# Reading a nanobody's interface with flavodoxin, mutation by mutation

The target is flavodoxin from Anaerovibrio: MMMGKALVAYFSVGQETAKVAKMVAGVEHADLFEIVPSVPYKPGDMEWLSKTSRVTIEQKDYFCRPKMAVPLANAGDYDTIFFGFPIWMFDAPKIIYTFLESFSLQGKTLVPFATSGGSGRRETEKKLQEYFRDKPVKLLPLFELNGMSRQDVFDWHKKLVF

The starting nanobody is: EVKLVESGGGLVQPGGSLRLSCAASGFTSPPLYMAWYRQTPGKQRDLVADIYDGGSQLYGDSVKGRFTISRDNTKNTVYLQMNSLKPEDTAVYYCTAMGDVPGLGNIFLNSWGQGTQVTVSS

Predicted complex (target, then binder):
Amino acid sequence: MMMGKALVAYFSVGQETAKVAKMVAGVEHADLFEIVPSVPYKPGDMEWLSKTSRVTIEQKDYFCRPKMAVPLANAGDYDTIFFGFPIWMFDAPKIIYTFLESFSLQGKTLVPFATSGGSGRRETEKKLQEYFRDKPVKLLPLFELNGMSRQDVFDWHKKLVF
Amino acid sequence: EVKLVESGGGLVQPGGSLRLSCAASGFTSPPLYMAWYRQTPGKQRDLVADIYDGGSQLYGDSVKGRFTISRDNTKNTVYLQMNSLKPEDTAVYYCTAMGDVPGLGNIFLNSWGQGTQVTVSS
Repeated sequence: MMMGKALVAYFSVGQETAKVAKMVAGVEHADLFEIVPSVPYKPGDMEWLSKTSRVTIEQKDYFCRPKMAVPLANAGDYDTIFFGFPIWMFDAPKIIYTFLESFSLQGKTLVPFATSGGSGRRETEKKLQEYFRDKPVKLLPLFELNGMSRQDVFDWHKKLVF
Repeated sequence: EVKLVESGGGLVQPGGSLRLSCAASGFTSPPLYMAWYRQTPGKQRDLVADIYDGGSQLYGDSVKGRFTISRDNTKNTVYLQMNSLKPEDTAVYYCTAMGDVPGLGNIFLNSWGQGTQVTVSS
């Protein structure tokens, strides 16, 4: 019996989410995919206390879907998708929803993880649960992996239950 | 097409040494991640050691201080120097790598080798 592969997808502006995603992909023996916006975020875009910054505008717009530069090829090959992101304004960055909407979710197990240091995790998890409420997926809890060492990620991976 | 070919396995006495090699082909650049896992019959593969493209390494607890992982990015090859070998190191050793391949966009593909047998007995 052939089993589907695992994918680790991530969106990162700095190094924190990228570092954790690479470690997760290693321990899960997964393919790794970077979610890259077609228009990169600049430091000024990240001023979330500003009412006019790009991040503030995007995150307050329920329907915002920033474009990805490169689509996920062969999404049907993956039964399990880990997806990692920084928490922005108590939500996933809107480009995460662009990614999730770019392929069929049917029958997939989804494993979200964040690199926020804990701030906003519960509200972000609630938003993901509501987003997936009527979708044909198995959604695992939102895991907080910020600051984990490679040993921490390995130990965490051993405790995962699908 | 990605291929990972392990070599250097064999029979060795307790206390002996072996050096495993894994040559990776089909990646367009040096792999982001390379690792050695090992498996005994009836058990799952266990991490032996891993190494990232920046040189960062992790070792399984049972091999720390005895095994050394290294890589040569010009040859896309990872090595495992195994010293002070014990009977419990007897296993099939598998190479794995994650890297960029043509035609898959932003995907870094993870692949496994076929394995090489290491047997430690008197």

The site has three parts. The binder's CDR3 runs along a target strand, D31 to E34, beside loops bearing V70 and A73. CDR1 and CDR2 meet the target helices carrying K22, G26 and R150. Framework residues rest against target H29 and F154.

All structures and binding effects here come from computation, and none is measured. Numbering is sequential along each chain rather than by an antibody scheme.

## Trial 1: G105A

Binder G105, in CDR3, only grazes target V70. What does adding a methyl group do?

Prediction: Modelled affinity rises, and G105A enters the running best. Alanine rests on V70, and neighbouring binder N106 gains a backbone-to-backbone hydrogen bond with target E34. The methyl probably adds hydrophobic contact while steadying the loop.

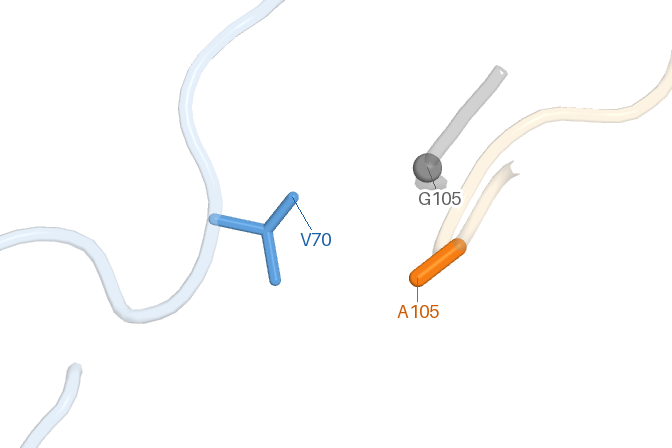
G105A beside target V70, with the old side chain gray, the new one orange and target residues blue. Each close-up shows one of several predicted models, with close polar atoms joined by dashes; a bond that most other predictions lack is treated as absent in the text.

## Trial 2: D50E+I107W+N110S

Binder D50 forms a salt bridge with target R150, I107 lies against target D31 and F33, and N110 hydrogen-bonds to target H29 and D31. How do a longer acid, a large ring and a serine fare?

Prediction: The variant is far less likely to bind, by the model, and has no reliable pose. Tryptophan may crowd its site, but the three effects cannot be separated.

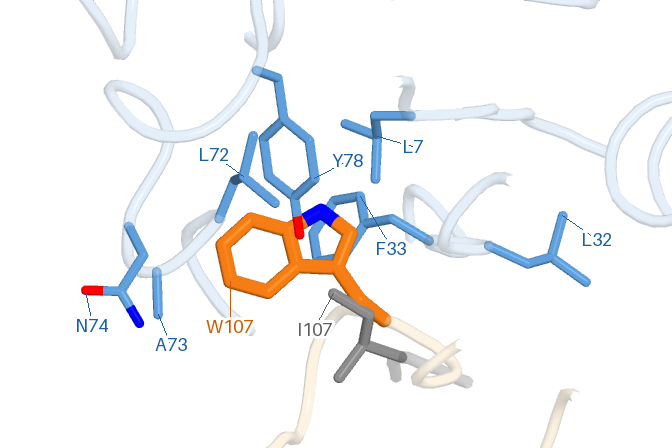
I107W laid onto the earlier pose, near target F33, L72, A73 and Y78.

## Trial 3: A105R+F108L

Binder A105 touches target V70, while F108 contacts target L32 and pairs with its backbone. What follows from lengthening one side chain and shrinking the other?

Prediction: Computed affinity rises, and both mutations are carried forward. R105 and L108 keep the same partners, so the contacts neither explain the gain nor show which mutation supplies it.

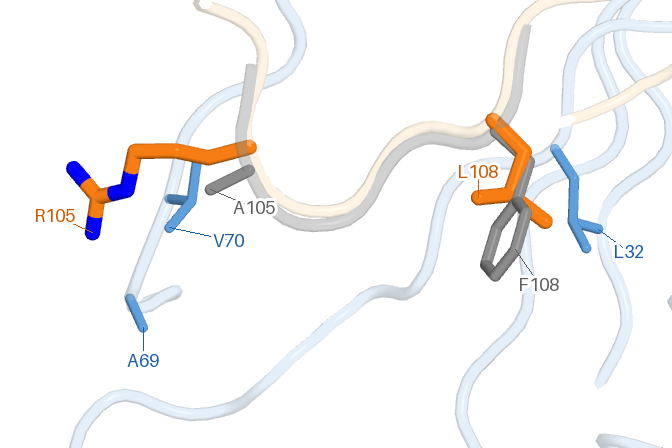
A105R+F108L with target L32, A69 and V70.

## Trial 4: D50A

In CDR2, binder D50 pairs its negative charge with target R150. Can alanine take its place?

Prediction: Expected affinity falls sharply. A50 has no stable partner, the pose shifts, and binder Y37 and Y52 lose their hydrogen bonds to target H29 and K22. The salt bridge seems to help orient the whole nanobody.

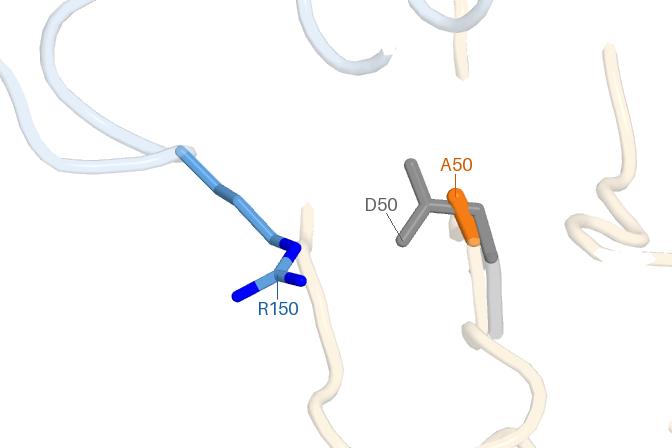
D50A beside target R150.

## Trial 5: S56P+M98D+N110R

Binder S56 hydrogen-bonds to target R150, M98 rests on target A25, and N110 bonds to target H29 and D31. What do a proline and two new charges do?

Prediction: By the model, binding is much less likely, and no convincing pose emerges. Proline removes a hydroxyl and aspartate brings charge to a nonpolar contact, though any of the three mutations could be responsible.

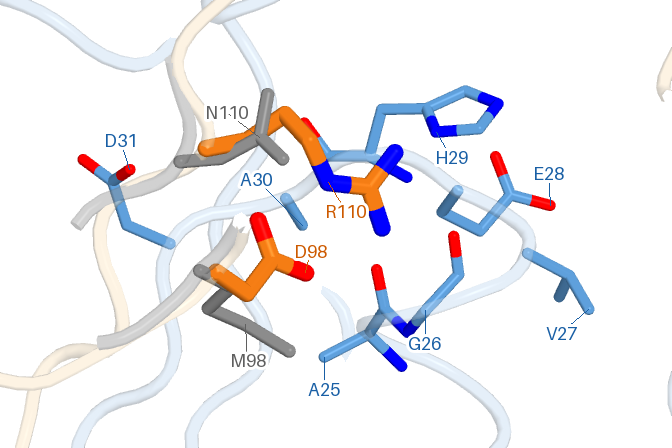
M98D+N110R laid onto the earlier pose, near target A25, H29 and D31.

## Trial 6: Y52R+L58H+M98T

Binder Y52 spans target K22 and R150, L58 covers target R150, Q151 and F154, and M98 meets target A25. Do more polar side chains suit these surfaces?

Prediction: Modelled affinity drops steeply, and the binder cannot be placed with confidence. Repulsion between the new arginine and the two positive target residues is one plausible cause, and lost hydrophobic contact is another.

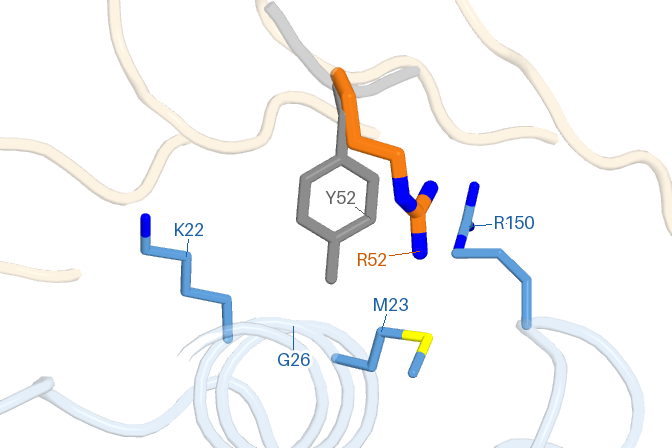
Y52R laid onto the earlier pose, near target K22, M23, G26 and R150.

## Trial 7: R105G+L109R+N110A

Binder R105 touches target V70, L109 touches target D31, and N110 bonds to target H29 and D31. What if two side chains shrink while an arginine faces D31?

Prediction: The variant is less likely to bind, by the model. R109 forms a salt bridge with D31 but sits near the target's positive K5. G105 lets go of V70, A110 loses the H29 bond, and binder N106 loses its backbone pairing with target E34. These costs apparently outweigh the new bridge.

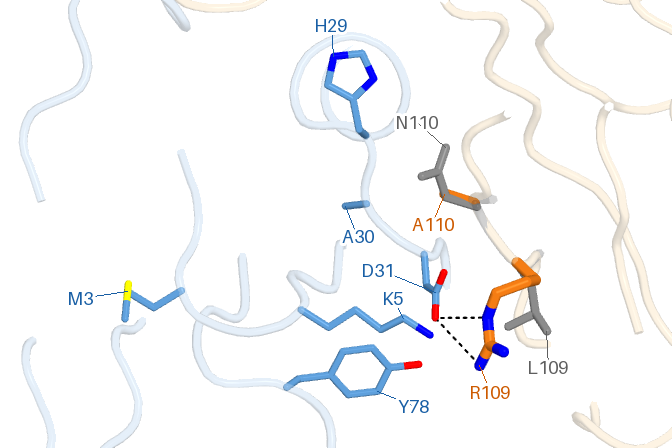
L109R+N110A with target K5, H29, A30 and D31.

## Trial 8: S56F+N106L+L108I

Binder S56, N106 and L108 hydrogen-bond to target R150, E34 and L32, respectively. How does an all-hydrophobic trio compare?

Prediction: Computed affinity falls a long way. L106 and I108 keep their backbone pairing, and L106 reaches target V36, but a second bond to E34 disappears and F56 finds no lasting contact. The lost polar interactions may account for the drop.

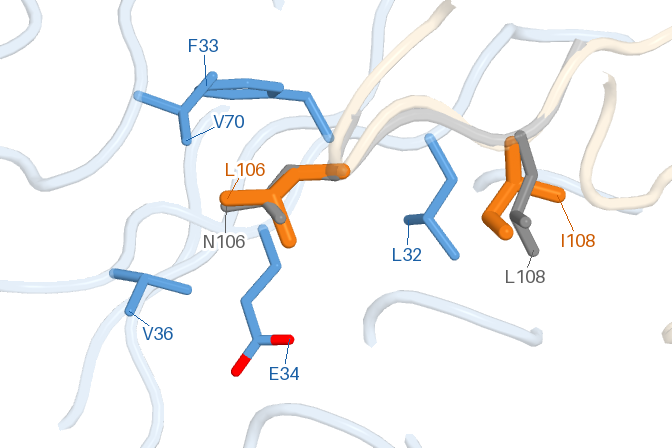
N106L+L108I with target L32, F33, E34, V36 and V70.

## Trial 9: Y33F+R105G+N110A

Binder Y33, in CDR1, lies on target G26, while R105 meets target V70 and N110 meets target H29 and D31. What comes of trimming all three?

Prediction: The model finds binding far less likely. F33 still covers G26, but the V70 contact, H29 bond and E34 pairing go, as in trial 7. The larger fall here hints that the tyrosine hydroxyl matters, though its contacts do not show why.

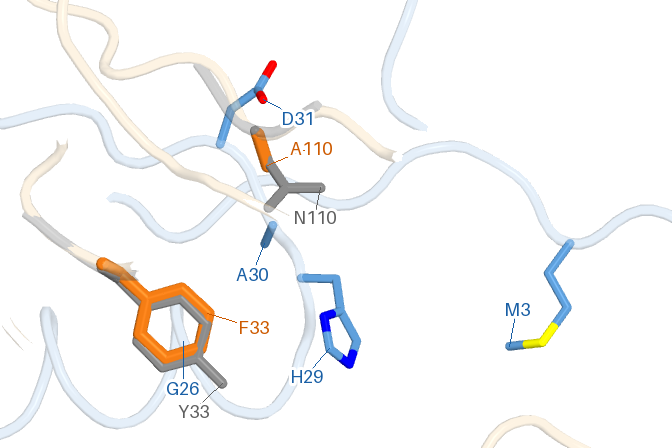
Y33F+N110A with target G26, H29, A30 and D31.

## Trial 10: Y33F+N110P

Binder Y33 contacts target G26, and N110 bonds to target H29 and, through its backbone, D31. What happens when Y33F comes with a proline at 110?

Prediction: There is a large fall in expected affinity. F33 stays on G26, and P110 touches target H29, A30 and D31 but makes neither hydrogen bond. Proline's lack of a backbone NH is a likely factor, although Y33F may contribute.

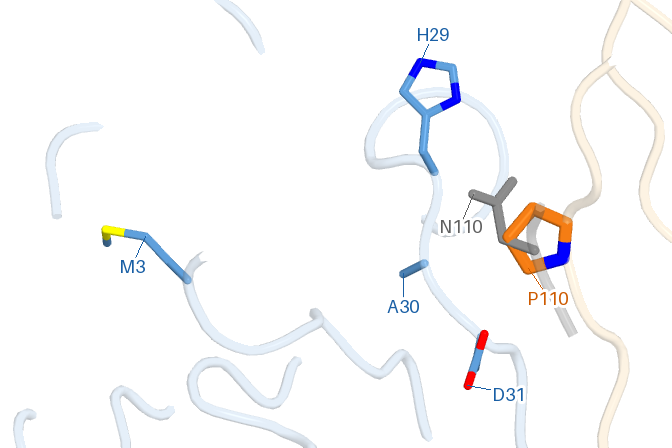
N110P with target M3, H29, A30 and D31.

## Trial 11: L32N+Y52V+N106H

The binder's own L32 and Y52 both lean on target K22, while N106 contacts target F33, E34 and V70. How do asparagine, valine and histidine fare there?

Prediction: Binding becomes less likely, by the model. Neither N32 nor V52 holds K22, though valine still touches target R150. H106 keeps the backbone pairing and trades F33 for target V36. Uncovering K22 is a plausible cost.

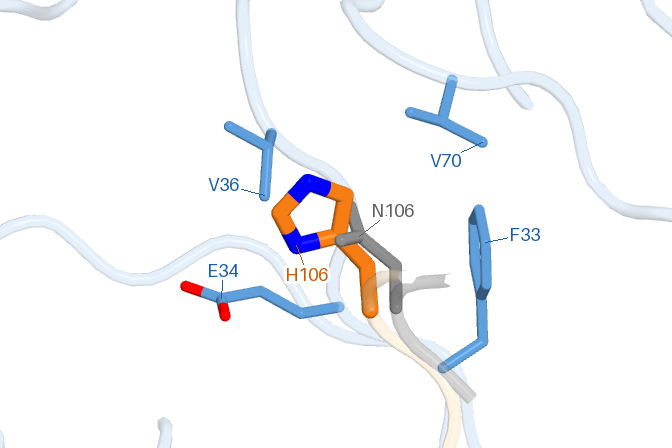
N106H with target F33, E34, V36 and V70.

## Trial 12: Y52G

Binder Y52 lies against target K22 and R150 and hydrogen-bonds to the K22 backbone. What if this side chain alone is removed?

Prediction: Modelled affinity falls sharply. Glycine hardly reaches R150, and although binder Y33 picks up contacts with both target residues, it does not compensate. Tyrosine probably suits position 52 because it offers both a broad ring and a hydrogen-bonding tip.

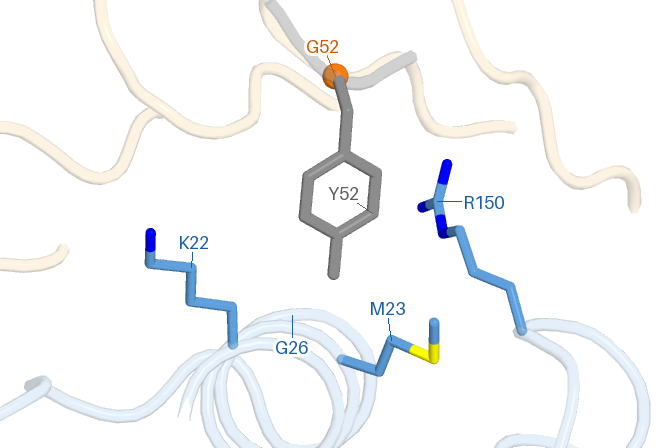
Y52G with target K22, M23, G26 and R150.

## Trial 13: M98L+I107L+N110P

Binder M98 touches target A25, I107 touches target D31 and F33, and N110 bonds to target H29 and D31. How do two conservative swaps combine with proline?

Prediction: This variant is much less likely to bind, by the model. L98 keeps A25, L107 keeps only F33, and P110 again loses both hydrogen bonds. The proline, shared with trial 10, is the main suspect.

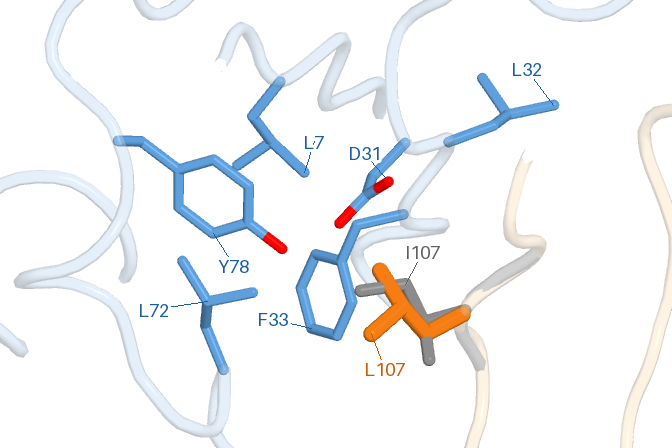
I107L with target D31, F33, L72 and Y78.

## Trial 14: M98L+R105M+I107Q

Binder M98 sits on target A25, R105 on target V70, and I107 on target D31 and F33. What do leucine, methionine and a polar glutamine bring?

Prediction: Computed affinity rises, and all three join the running best. Q107 stays against F33 and adds hydrogen bonds to target Y78 and the A73 backbone. M105 keeps V70, while L98 only brushes the target. Binder S56, N106 and N110 each lose a hydrogen bond. Glutamine's new bonds may outweigh those losses, but its effect is not isolated.

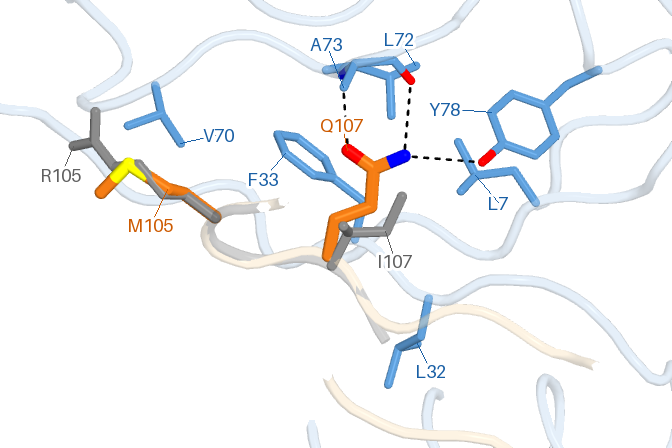
R105M+I107Q with target F33, V70, A73 and Y78.

## Trial 15: L58Y+L109K

Binder L58 now rests on target Q151 and F154, and L109 skims target D31. Do tyrosine and lysine suit these neighbours?

Prediction: Expected affinity drops steeply. Y58 touches target R150 and hydrogen-bonds to Q151 but leaves F154. K109 lies near target K5 without bridging to D31. Lost hydrophobic contact and charge repulsion could both contribute.

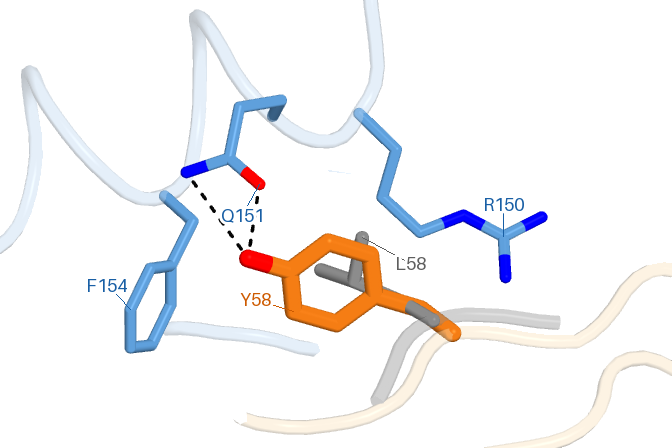
L58Y with target R150, Q151 and F154.

## Trial 16: N110P

Binder N110 touches target H29, and its backbone hydrogen-bonds to target D31. What does proline do on its own?

Prediction: By the model, binding is far less likely. P110 fits against target H29, A30 and D31, but the backbone bond is gone, and binder Q107 loses its hold on target A73. This supports the idea that position 110 needs its NH.

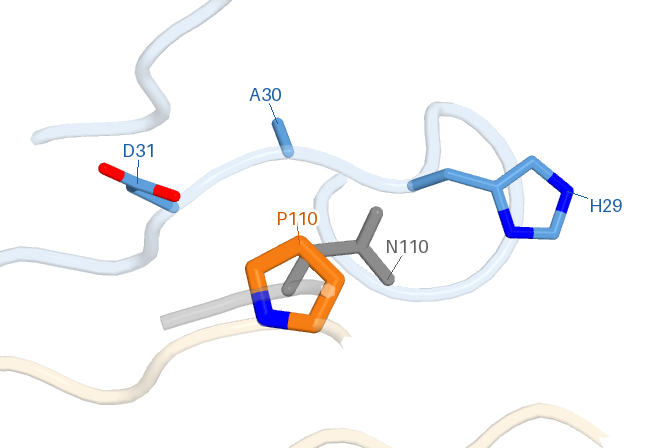
N110P with target H29, A30 and D31.

## Trial 17: D50S

Binder D50 still forms its salt bridge with target R150. Can a neutral, polar serine serve instead?

Prediction: Modelled affinity falls, so the running best stands. S50 makes no consistent contact, and the nanobody adopts a different pose. As with alanine, losing the charge appears to loosen an anchor.

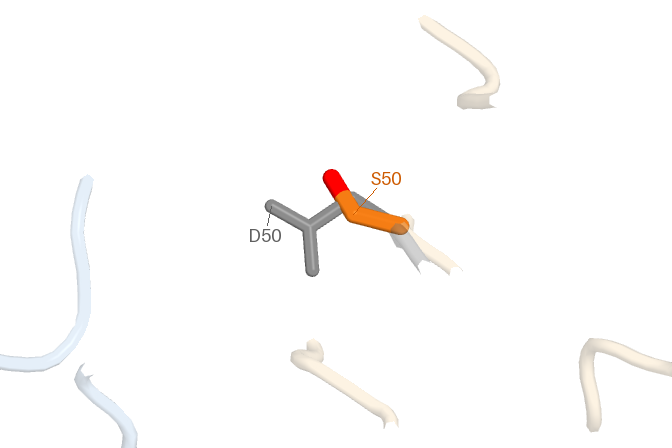
D50S, with the old binder laid onto the new pose and no target residue near enough to draw.

## The best design and what the target favors

The best design carries M98L+G105M+I107Q+F108L relative to the start. It is far more likely to bind, by the model, and its interface is predicted with confidence.

Its sequence is: EVKLVESGGGLVQPGGSLRLSCAASGFTSPPLYMAWYRQTPGKQRDLVADIYDGGSQLYGDSVKGRFTISRDNTKNTVYLQMNSLKPEDTAVYYCTALGDVPGLMNQLLNSWGQGTQVTVSS

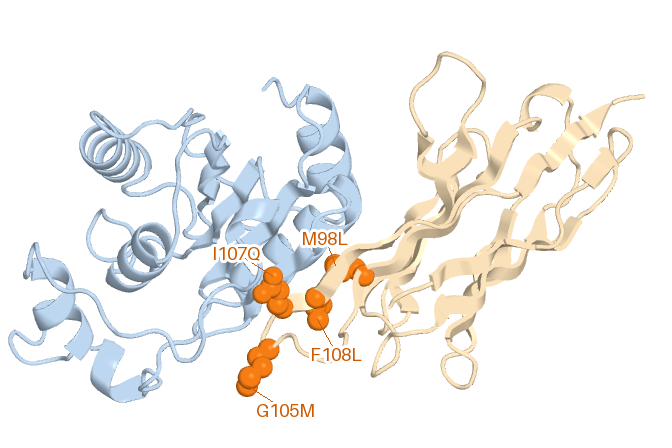
The final complex, with the target pale blue, the binder pale orange and side chains that differ from the start as orange spheres.

Against the target's helices, the predictions favor aspartate at binder position 50 to pair with R150, and tyrosine at 52 to span K22 and R150. Single mutations support both. Combined mutations suggest, less firmly, keeping binder Y33, S56 and L58.

Along the target's strand, they favor backbone hydrogen bonds from binder 106, 108 and 110 to target E34, L32 and D31. Binder 105 does best with a side chain that reaches target V70. Glutamine at 107, bonding to target A73 and Y78, and leucine at 108 both belong to favorable combinations.

The predictions argue most clearly against removing the charge at binder 50, glycine at 52 or 105, and proline at 110. More tentatively, they discourage a bulky ring at 107 and a positive charge at 109, close to target K5.